Engineer: How does an antibody grip a site where glycine-rich strands offer few side chains to hold, and polar and acidic groups lie beside hydrophobic loop residues? That is the problem posed by this DUF306 domain-containing protein from Marisediminicola antarctica.

The target sequence: MSAALIGALALSGCAGVAGTTGESADGLHGQWLLVAGADKAGTIGLGHSAVTLSIDGEIGGGSTACNNYTIDLTGGPGAVEIAQIDNTGMICVPLSIMETERRYLAALATVTAAELAGDELRLTTDDIELRFVAWSNDVET

The starting antibody Fv: VH: EVQLVESGGGLVQPGGSLRLSCAASGLKLIFFISRWVRQAPGKGLEWVSLINNNLHIYYADSVKGRFIISRHNSKNILYLQMNSLRAEDTAVYFCARDGKQGSLDVWGQGTAVTVSA VL: DIQLTQSPSFLSASVGDRVTITCRASQGIENYLAWYQQKPGRAPKLLIYAADKLQSGVPSRFSGSGSGTVFTLTISSLQPEDFATYYCQQNIYQQLTFGQGTKLEIK

Modelled complex:
Amino acid sequence: MSAALIGALALSGCAGVAGTTGESADGLHGQWLLVAGADKAGTIGLGHSAVTLSIDGEIGGGSTACNNYTIDLTGGPGAVEIAQIDNTGMICVPLSIMETERRYLAALATVTAAELAGDELRLTTDDIELRFVAWSNDVET
Amino acid sequence: EVQLVESGGGLVQPGGSLRLSCAASGLKLIFFISRWVRQAPGKGLEWVSLINNNLHIYYADSVKGRFIISRHNSKNILYLQMNSLRAEDTAVYFCARDGKQGSLDVWGQGTAVTVSA
Amino acid sequence: DIQLTQSPSFLSASVGDRVTITCRASQGIENYLAWYQQKPGRAPKLLIYAADKLQSGVPSRFSGSGSGTVFTLTISSLQPEDFATYYCQQNIYQQLTFGQGTKLEIK
């Protein structure tokens, strides 16, 4: 009696994932500040570093306090693919910020799912969670 | 293709003020580190200031306290407010984008500033 | 500050010549060294980044080498359009500095 409903939900989930590549990331548009990160090794220590992600269509990018980076995104709310991470490649001290940058960018390259809830953005895969809040970085003269 | 276009240069007396603008196209300023670099007539290149995405701002010692770098994200314009101008500030001012490993891979064509009585 | 000293300051050469310009840093900068070409009245143009990486759209006759404190820019066969002033630049710790420049003239 309940088998048809369960089967419909499973098929909807699979259909929702099909064809995710090539779609715009407009639904994820915004400026985001990283507030928590975890990878397979556990919590990614942020210290006093401001790690940011701005998304505008299929282009993203931000800062890890030491470097700027850009990414290409496809997909949107639900399912994403992140490709082509470029960064400025500077070396900064203390070396702990370089470790934060390395782990963040490595995690970002692997995420496959996006959940947008109010002012929060969550990017995930099986062993990875990156959680952001809405943020603004405008500077006045 | 990212392009940078400077404007706002001109003739100003010592002690005066001038604001330079750098209009960016092809990519929003929130996605790259921006700098001002200047070149006095017949001289080499001198870094002036930078602003990154996290609003960290750095100045060369020669302009610290007199120059203010800023940007307007929705207009996609980088600014350099120059106050208490001196004869040695006479230069062509370029805006530039940081590229890989500390290089500057995109430059504007520059705007000329002359500080003369 | 990290000082960059270029040699020679002036260079005269003929079309087809191989030319080499040297940049010396006052302290180690690993490979955080870039080379620029600037023609009169124009903005600098990036040629080489990371000491030896050719920027996209730059002719293959340009090459860079070196690491640490001594770096070279080589033009393997000089062309008429290569008349310019050449600058090296470092930015390893956000304290960006330029060499004094090398002016390349045709005989």

Analyst: None of these binders has been made or assayed, so structures and binding effects alike are predictions. Numbering runs sequentially along each chain. At the start, the first heavy-chain loop lies across the strands, the second reaches target Ser63 and Asn137, and the third pairs with the backbone of target Thr88. The light chain meets the loop around target Met90.

Engineer: What does heavy-chain F32Y+N54P do?

Analyst: It comes out ahead in the prediction and becomes the running best. Heavy-chain Asn54 hydrogen-bonds to target Ala50, Thr52 and Ser63, whereas proline rests against Trp135, Asn137 and Val139, a partly hydrophobic patch that plausibly suits its ring. Heavy-chain Tyr32, like the phenylalanine, only grazes the target. Heavy-chain Phe31 and Asn52 gain hydrogen bonds to target Asn68, but neither edit can be credited alone.

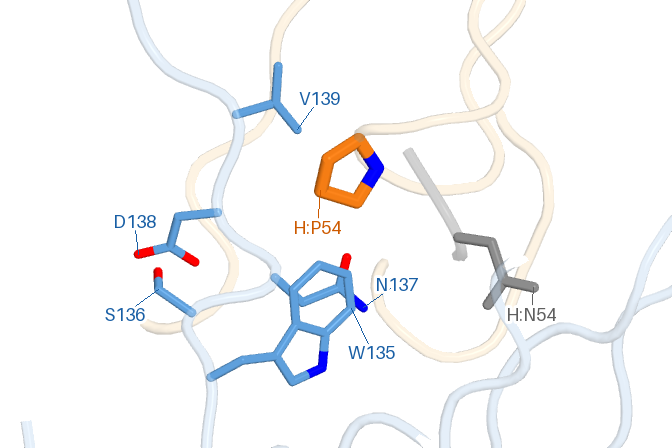
Heavy-chain N54P near target Trp135, Asn137 and Val139, with the old binder laid onto the new pose, the old side chain gray, the new orange and target residues blue. Throughout, dashed lines are the polar contacts of just the one model drawn; the description keeps to bonds found in a majority of the models.

Engineer: And heavy-chain K28S+N52F on that background?

Analyst: This design is less likely to bind, by the model. Serine gives up heavy-chain Lys28's salt bridge to target Asp56, and phenylalanine trades the hydrogen bond to target Asn68 for packing against Ala65 and Cys66. The bridge from heavy-chain Lys100 to target Asp86 also goes. The new packing apparently cannot repay those polar losses.

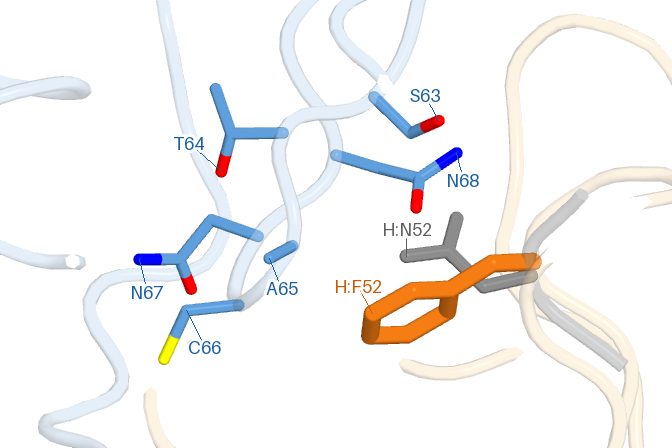
Heavy-chain N52F beside target Ala65, Cys66 and Asn68.

Engineer: What about heavy-chain L55H+K100S?

Analyst: It falls far behind in the prediction. The edits replace a leucine lying against target Ala50 and the lysine paired with target Asp86. Losing hydrophobic contact and charge together may be responsible, but the variant cannot be placed reliably on the target.

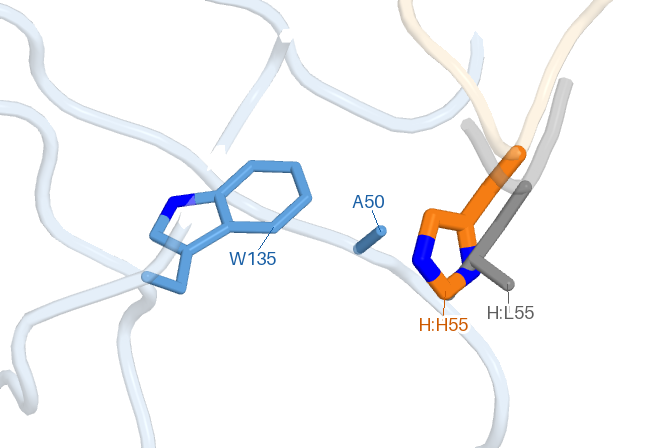
Heavy-chain L55H with target Ala50 and Trp135.

Engineer: How does heavy-chain P54T+L55G fare?

Analyst: By the model, binding is much less likely, and no dependable arrangement emerges. The proline against target Trp135 and the leucine against Ala50 are both removed. Threonine and glycine offer less hydrophobic surface and probably loosen the loop.

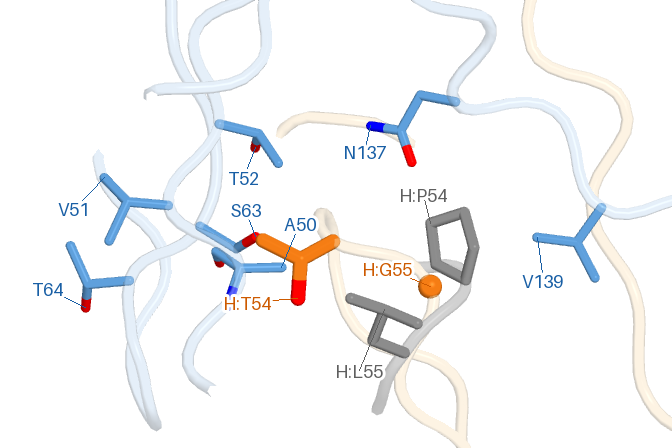
Heavy-chain P54T+L55G laid onto the earlier design's pose, near target Ala50, Asn137 and Val139.

Engineer: What happens with heavy-chain F31T+H56S?

Analyst: The prediction puts it far behind. Heavy-chain Phe31 covers target Ser54, Ile59, Gly60, Gly61 and Thr70, of which threonine keeps only Gly61. Glycines leave the strand backbone exposed, which likely suits a flat ring. Heavy-chain Ser56 also barely reaches target Ala65, where histidine packs.

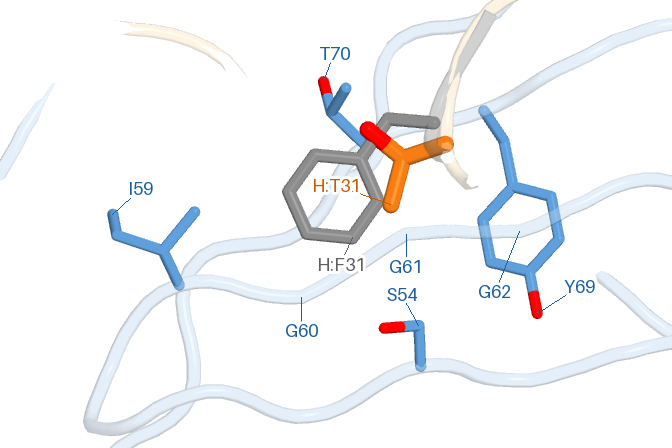
Heavy-chain F31T over target Ile59, Gly60 and Gly61.

Engineer: And heavy-chain F31W + light-chain Y32I?

Analyst: That comes out behind in the prediction. Tryptophan keeps most of the strand contacts but loses target Thr70, while the light-chain edit shifts packing from target Met90 to Ile91. New hydrogen bonds form elsewhere as contacts with target Asn137 and Val139 drop away, so the cause is unclear.

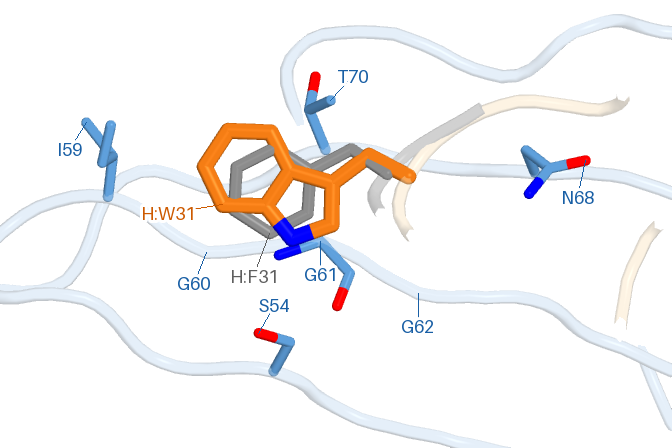
Heavy-chain F31W with target Ser54, Gly61 and Thr70.

Engineer: What of heavy-chain F31R + light-chain N91L?

Analyst: It is far less likely to bind, by the model, with no trustworthy placement. Arginine puts a flexible, charged chain where the ring lies on uncharged strand residues, probably a poor exchange. Light-chain Asn91 only brushes target Met90, though its replacement could matter too.

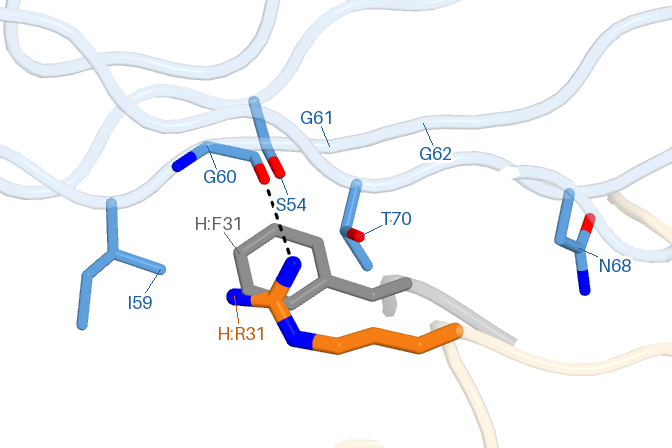
Heavy-chain F31R near target Ile59, Gly60 and Gly61.

Engineer: Where does heavy-chain F31D+Q101K land?

Analyst: Far behind the running best in the prediction. Aspartate hydrogen-bonds to target Ser54 and keeps the backbone bond to Asn68, but the ring's packing is gone. Lysine preserves glutamine's backbone pairing with target Thr88, which makes the missing ring the likelier cause.

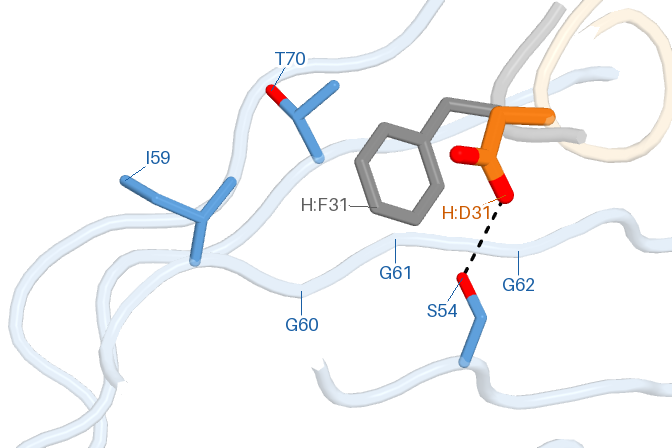
Heavy-chain F31D beside target Ser54, Gly60 and Gly61.

Engineer: And heavy-chain F31Q+G102K?

Analyst: The model makes binding much less likely. Glutamine merely skims the strands and loses the backbone bond to target Asn68. In the third loop, glycine's faint contact with target Met90 becomes lysine's faint contact with Thr88. Heavy-chain Pro54 also leaves target Trp135 and Val139, suggesting a wider disturbance.

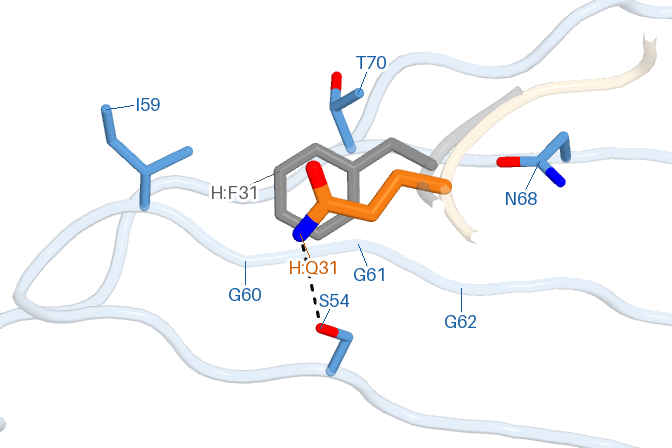
Heavy-chain F31Q with target Ser54, Gly61 and Asn68.

Engineer: What does heavy-chain K28R+Y58D do?

Analyst: It is more likely to bind, by the model, and both edits carry forward. Arginine keeps the salt bridge to target Asp56, and its guanidinium group may fit the carboxylate better. Heavy-chain position 58 has no lasting target contact before or after. Elsewhere the heavy chain gains contacts with target Trp135, Asn137 and Val139, and either edit could be responsible.

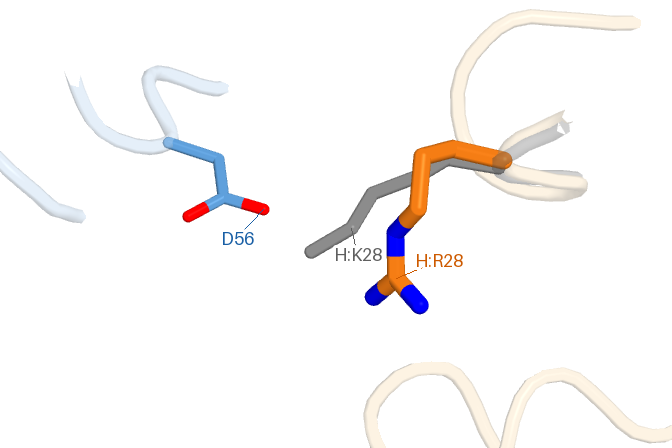
Heavy-chain K28R beside target Asp56.

Engineer: How about heavy-chain F31Y+L55I?

Analyst: This design comes out far behind in the prediction. Tyrosine keeps phenylalanine's strand contacts, but isoleucine loses the packing that heavy-chain Leu55 now makes with target Trp135. Contacts with target Asn137 and Val139 also go. Isoleucine's branching or tyrosine's hydroxyl might fit poorly; the pair cannot tell us which.

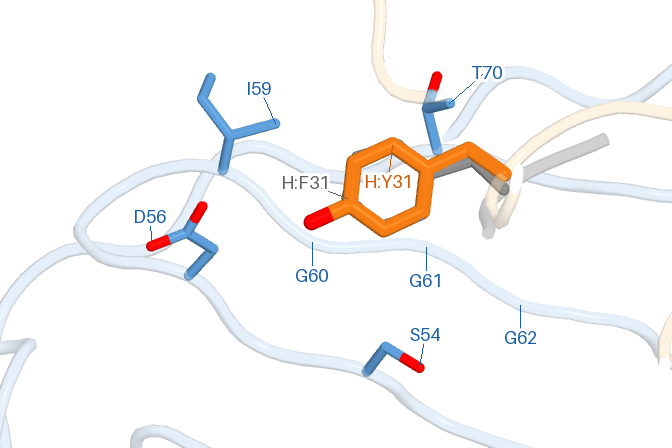
Heavy-chain F31Y over target Ser54, Ile59, Gly60 and Gly61.

Engineer: And heavy-chain N52S + light-chain Y32V?

Analyst: Binding is less likely, by the model. Serine retains the hydrogen bond to target Asn68. Light-chain Tyr32, however, lies against target Met90 and Ile91, while valine only grazes Gly89 and seems too short to cover that hydrophobic loop. The salt bridge to target Asp86 is lost as well.

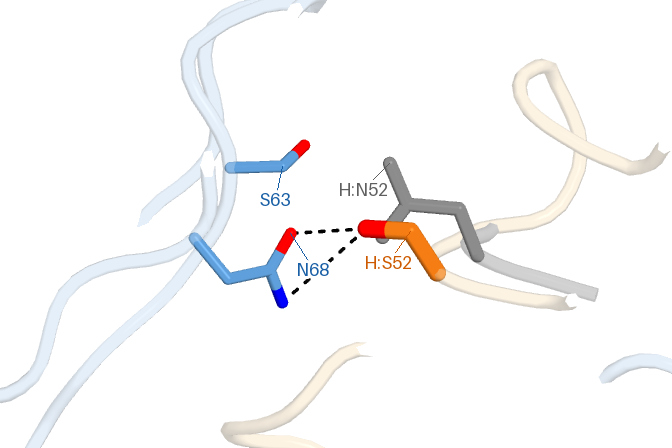
Heavy-chain N52S with target Ser63 and Asn68.

Engineer: What happens with heavy-chain Q101M + light-chain I92V?

Analyst: It moves ahead in the prediction and becomes the running best. Methionine, like glutamine, pairs with the backbone of target Thr88 and rests on Gly89. Valine drops isoleucine's marginal contact with target Met90 and Ile91, and light-chain Tyr32 stops packing against Ile91. These contacts do not explain the gain.

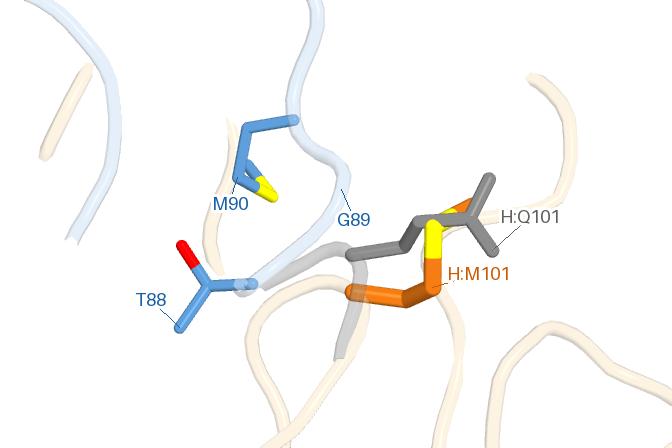
Heavy-chain Q101M beside target Thr88, Gly89 and Met90.

Engineer: What about heavy-chain P54T+G99P?

Analyst: The prediction leaves it far behind, with its position on the target uncertain. Threonine replaces the ring against target Trp135 and Asn137, while proline replaces a glycine just touching target Thr88. Freeing one loop and constraining another could distort either.

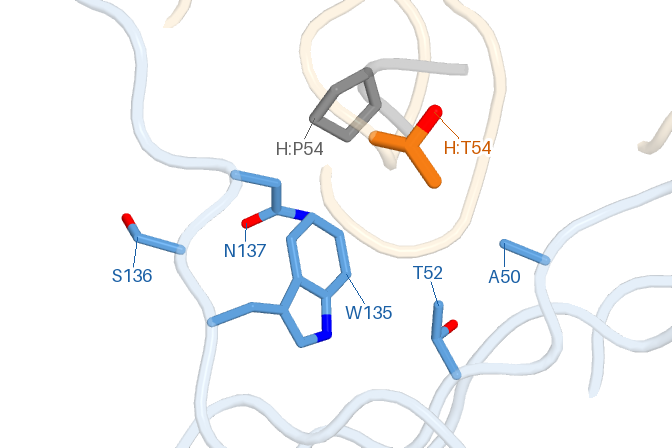
Heavy-chain P54T near target Trp135 and Asn137.

Engineer: And heavy-chain Y32F+G102I?

Analyst: It is much less likely to bind, by the model. Phenylalanine keeps tyrosine's current packing against target Thr70, and isoleucine makes fuller contact with target Met90 than glycine does, so the contacts offer no explanation. The third loop may need glycine's small size or flexibility, or the lost hydroxyl may matter.

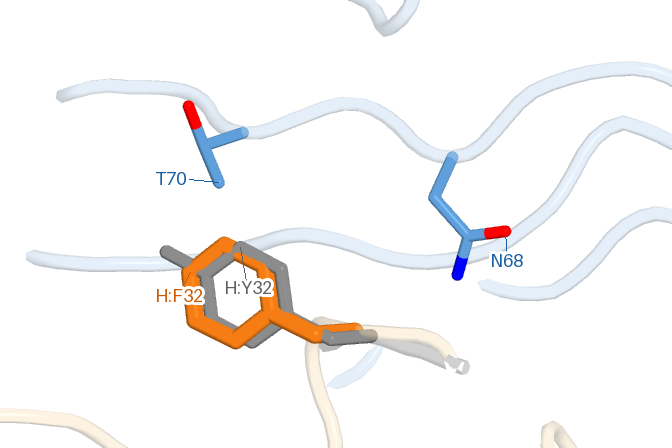
Heavy-chain Y32F with target Asn68 and Thr70.

Engineer: How does heavy-chain F31T+N53L fare?

Analyst: It comes out far behind in the prediction and yields no reliable complex. Threonine removes the ring over the strands. Heavy-chain Asn53 sits against target Trp135 and hydrogen-bonds to Ser63, a bond leucine's side chain cannot make. Both losses may contribute.

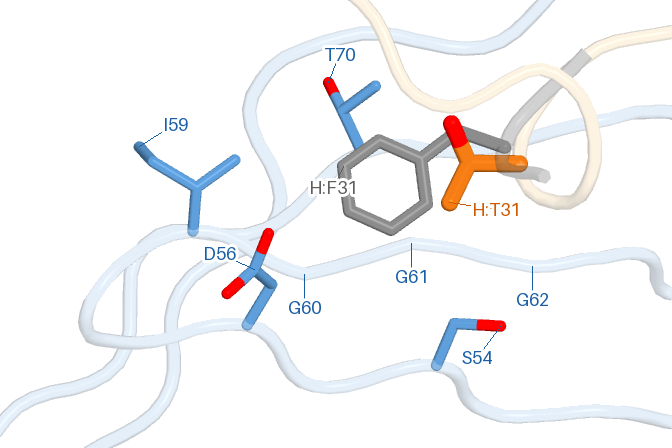
Heavy-chain F31T near target Ile59, Gly61 and Thr70.

Engineer: Which design is best overall?

Analyst: The one carrying heavy-chain K28R+F32Y+N54P+Y58D+Q101M and light-chain I92V, which is far ahead of the start in the prediction and has a confidently modelled interface.

Its sequence: VH: EVQLVESGGGLVQPGGSLRLSCAASGLRLIFYISRWVRQAPGKGLEWVSLINNPLHIDYADSVKGRFIISRHNSKNILYLQMNSLRAEDTAVYFCARDGKMGSLDVWGQGTAVTVSA VL: DIQLTQSPSFLSASVGDRVTITCRASQGIENYLAWYQQKPGRAPKLLIYAADKLQSGVPSRFSGSGSGTVFTLTISSLQPEDFATYYCQQNVYQQLTFGQGTKLEIK

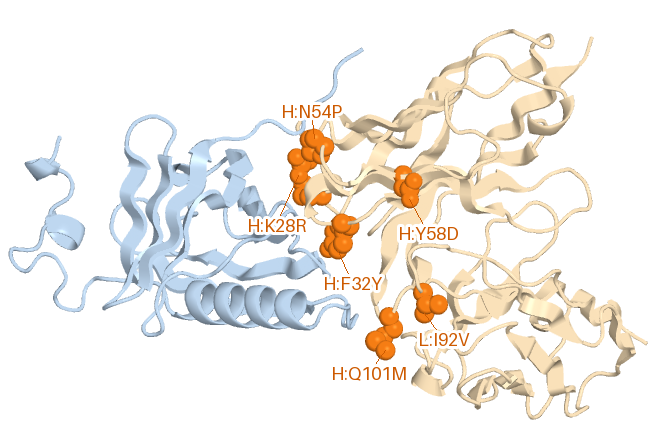
The whole final complex, with the target pale blue, the binder pale orange and side chains that differ from the start as orange spheres.

Engineer: So what does this target want from a binder?

Analyst: Since the edits come in pairs, preferences at single positions are inferences. The predictions favor phenylalanine at heavy-chain position 31, covering the glycine-rich strand; every design replacing it falls behind, even with another aromatic. They favor hydrophobic heavy-chain Pro54 and Leu55 against target Trp135, with tyrosine at heavy-chain position 32 against target Thr70 and at light-chain position 32 against target Met90.

Around that packing, they favor positive charges at heavy-chain positions 28 and 100, facing target Asp56 and Asp86, and heavy-chain Asn52 and Asn53 hydrogen-bonding to target Asn68 and Ser63. Heavy-chain position 101 holds target Thr88 through its backbone, while heavy-chain framework residues 71 to 73 bond along target Asn137 to Glu140.

The predictions argue against small or polar replacements for the ring at heavy-chain position 31, shorter side chains at light-chain position 32, removal of either salt bridge, and bulk or rigidity in place of heavy-chain Gly99 and Gly102.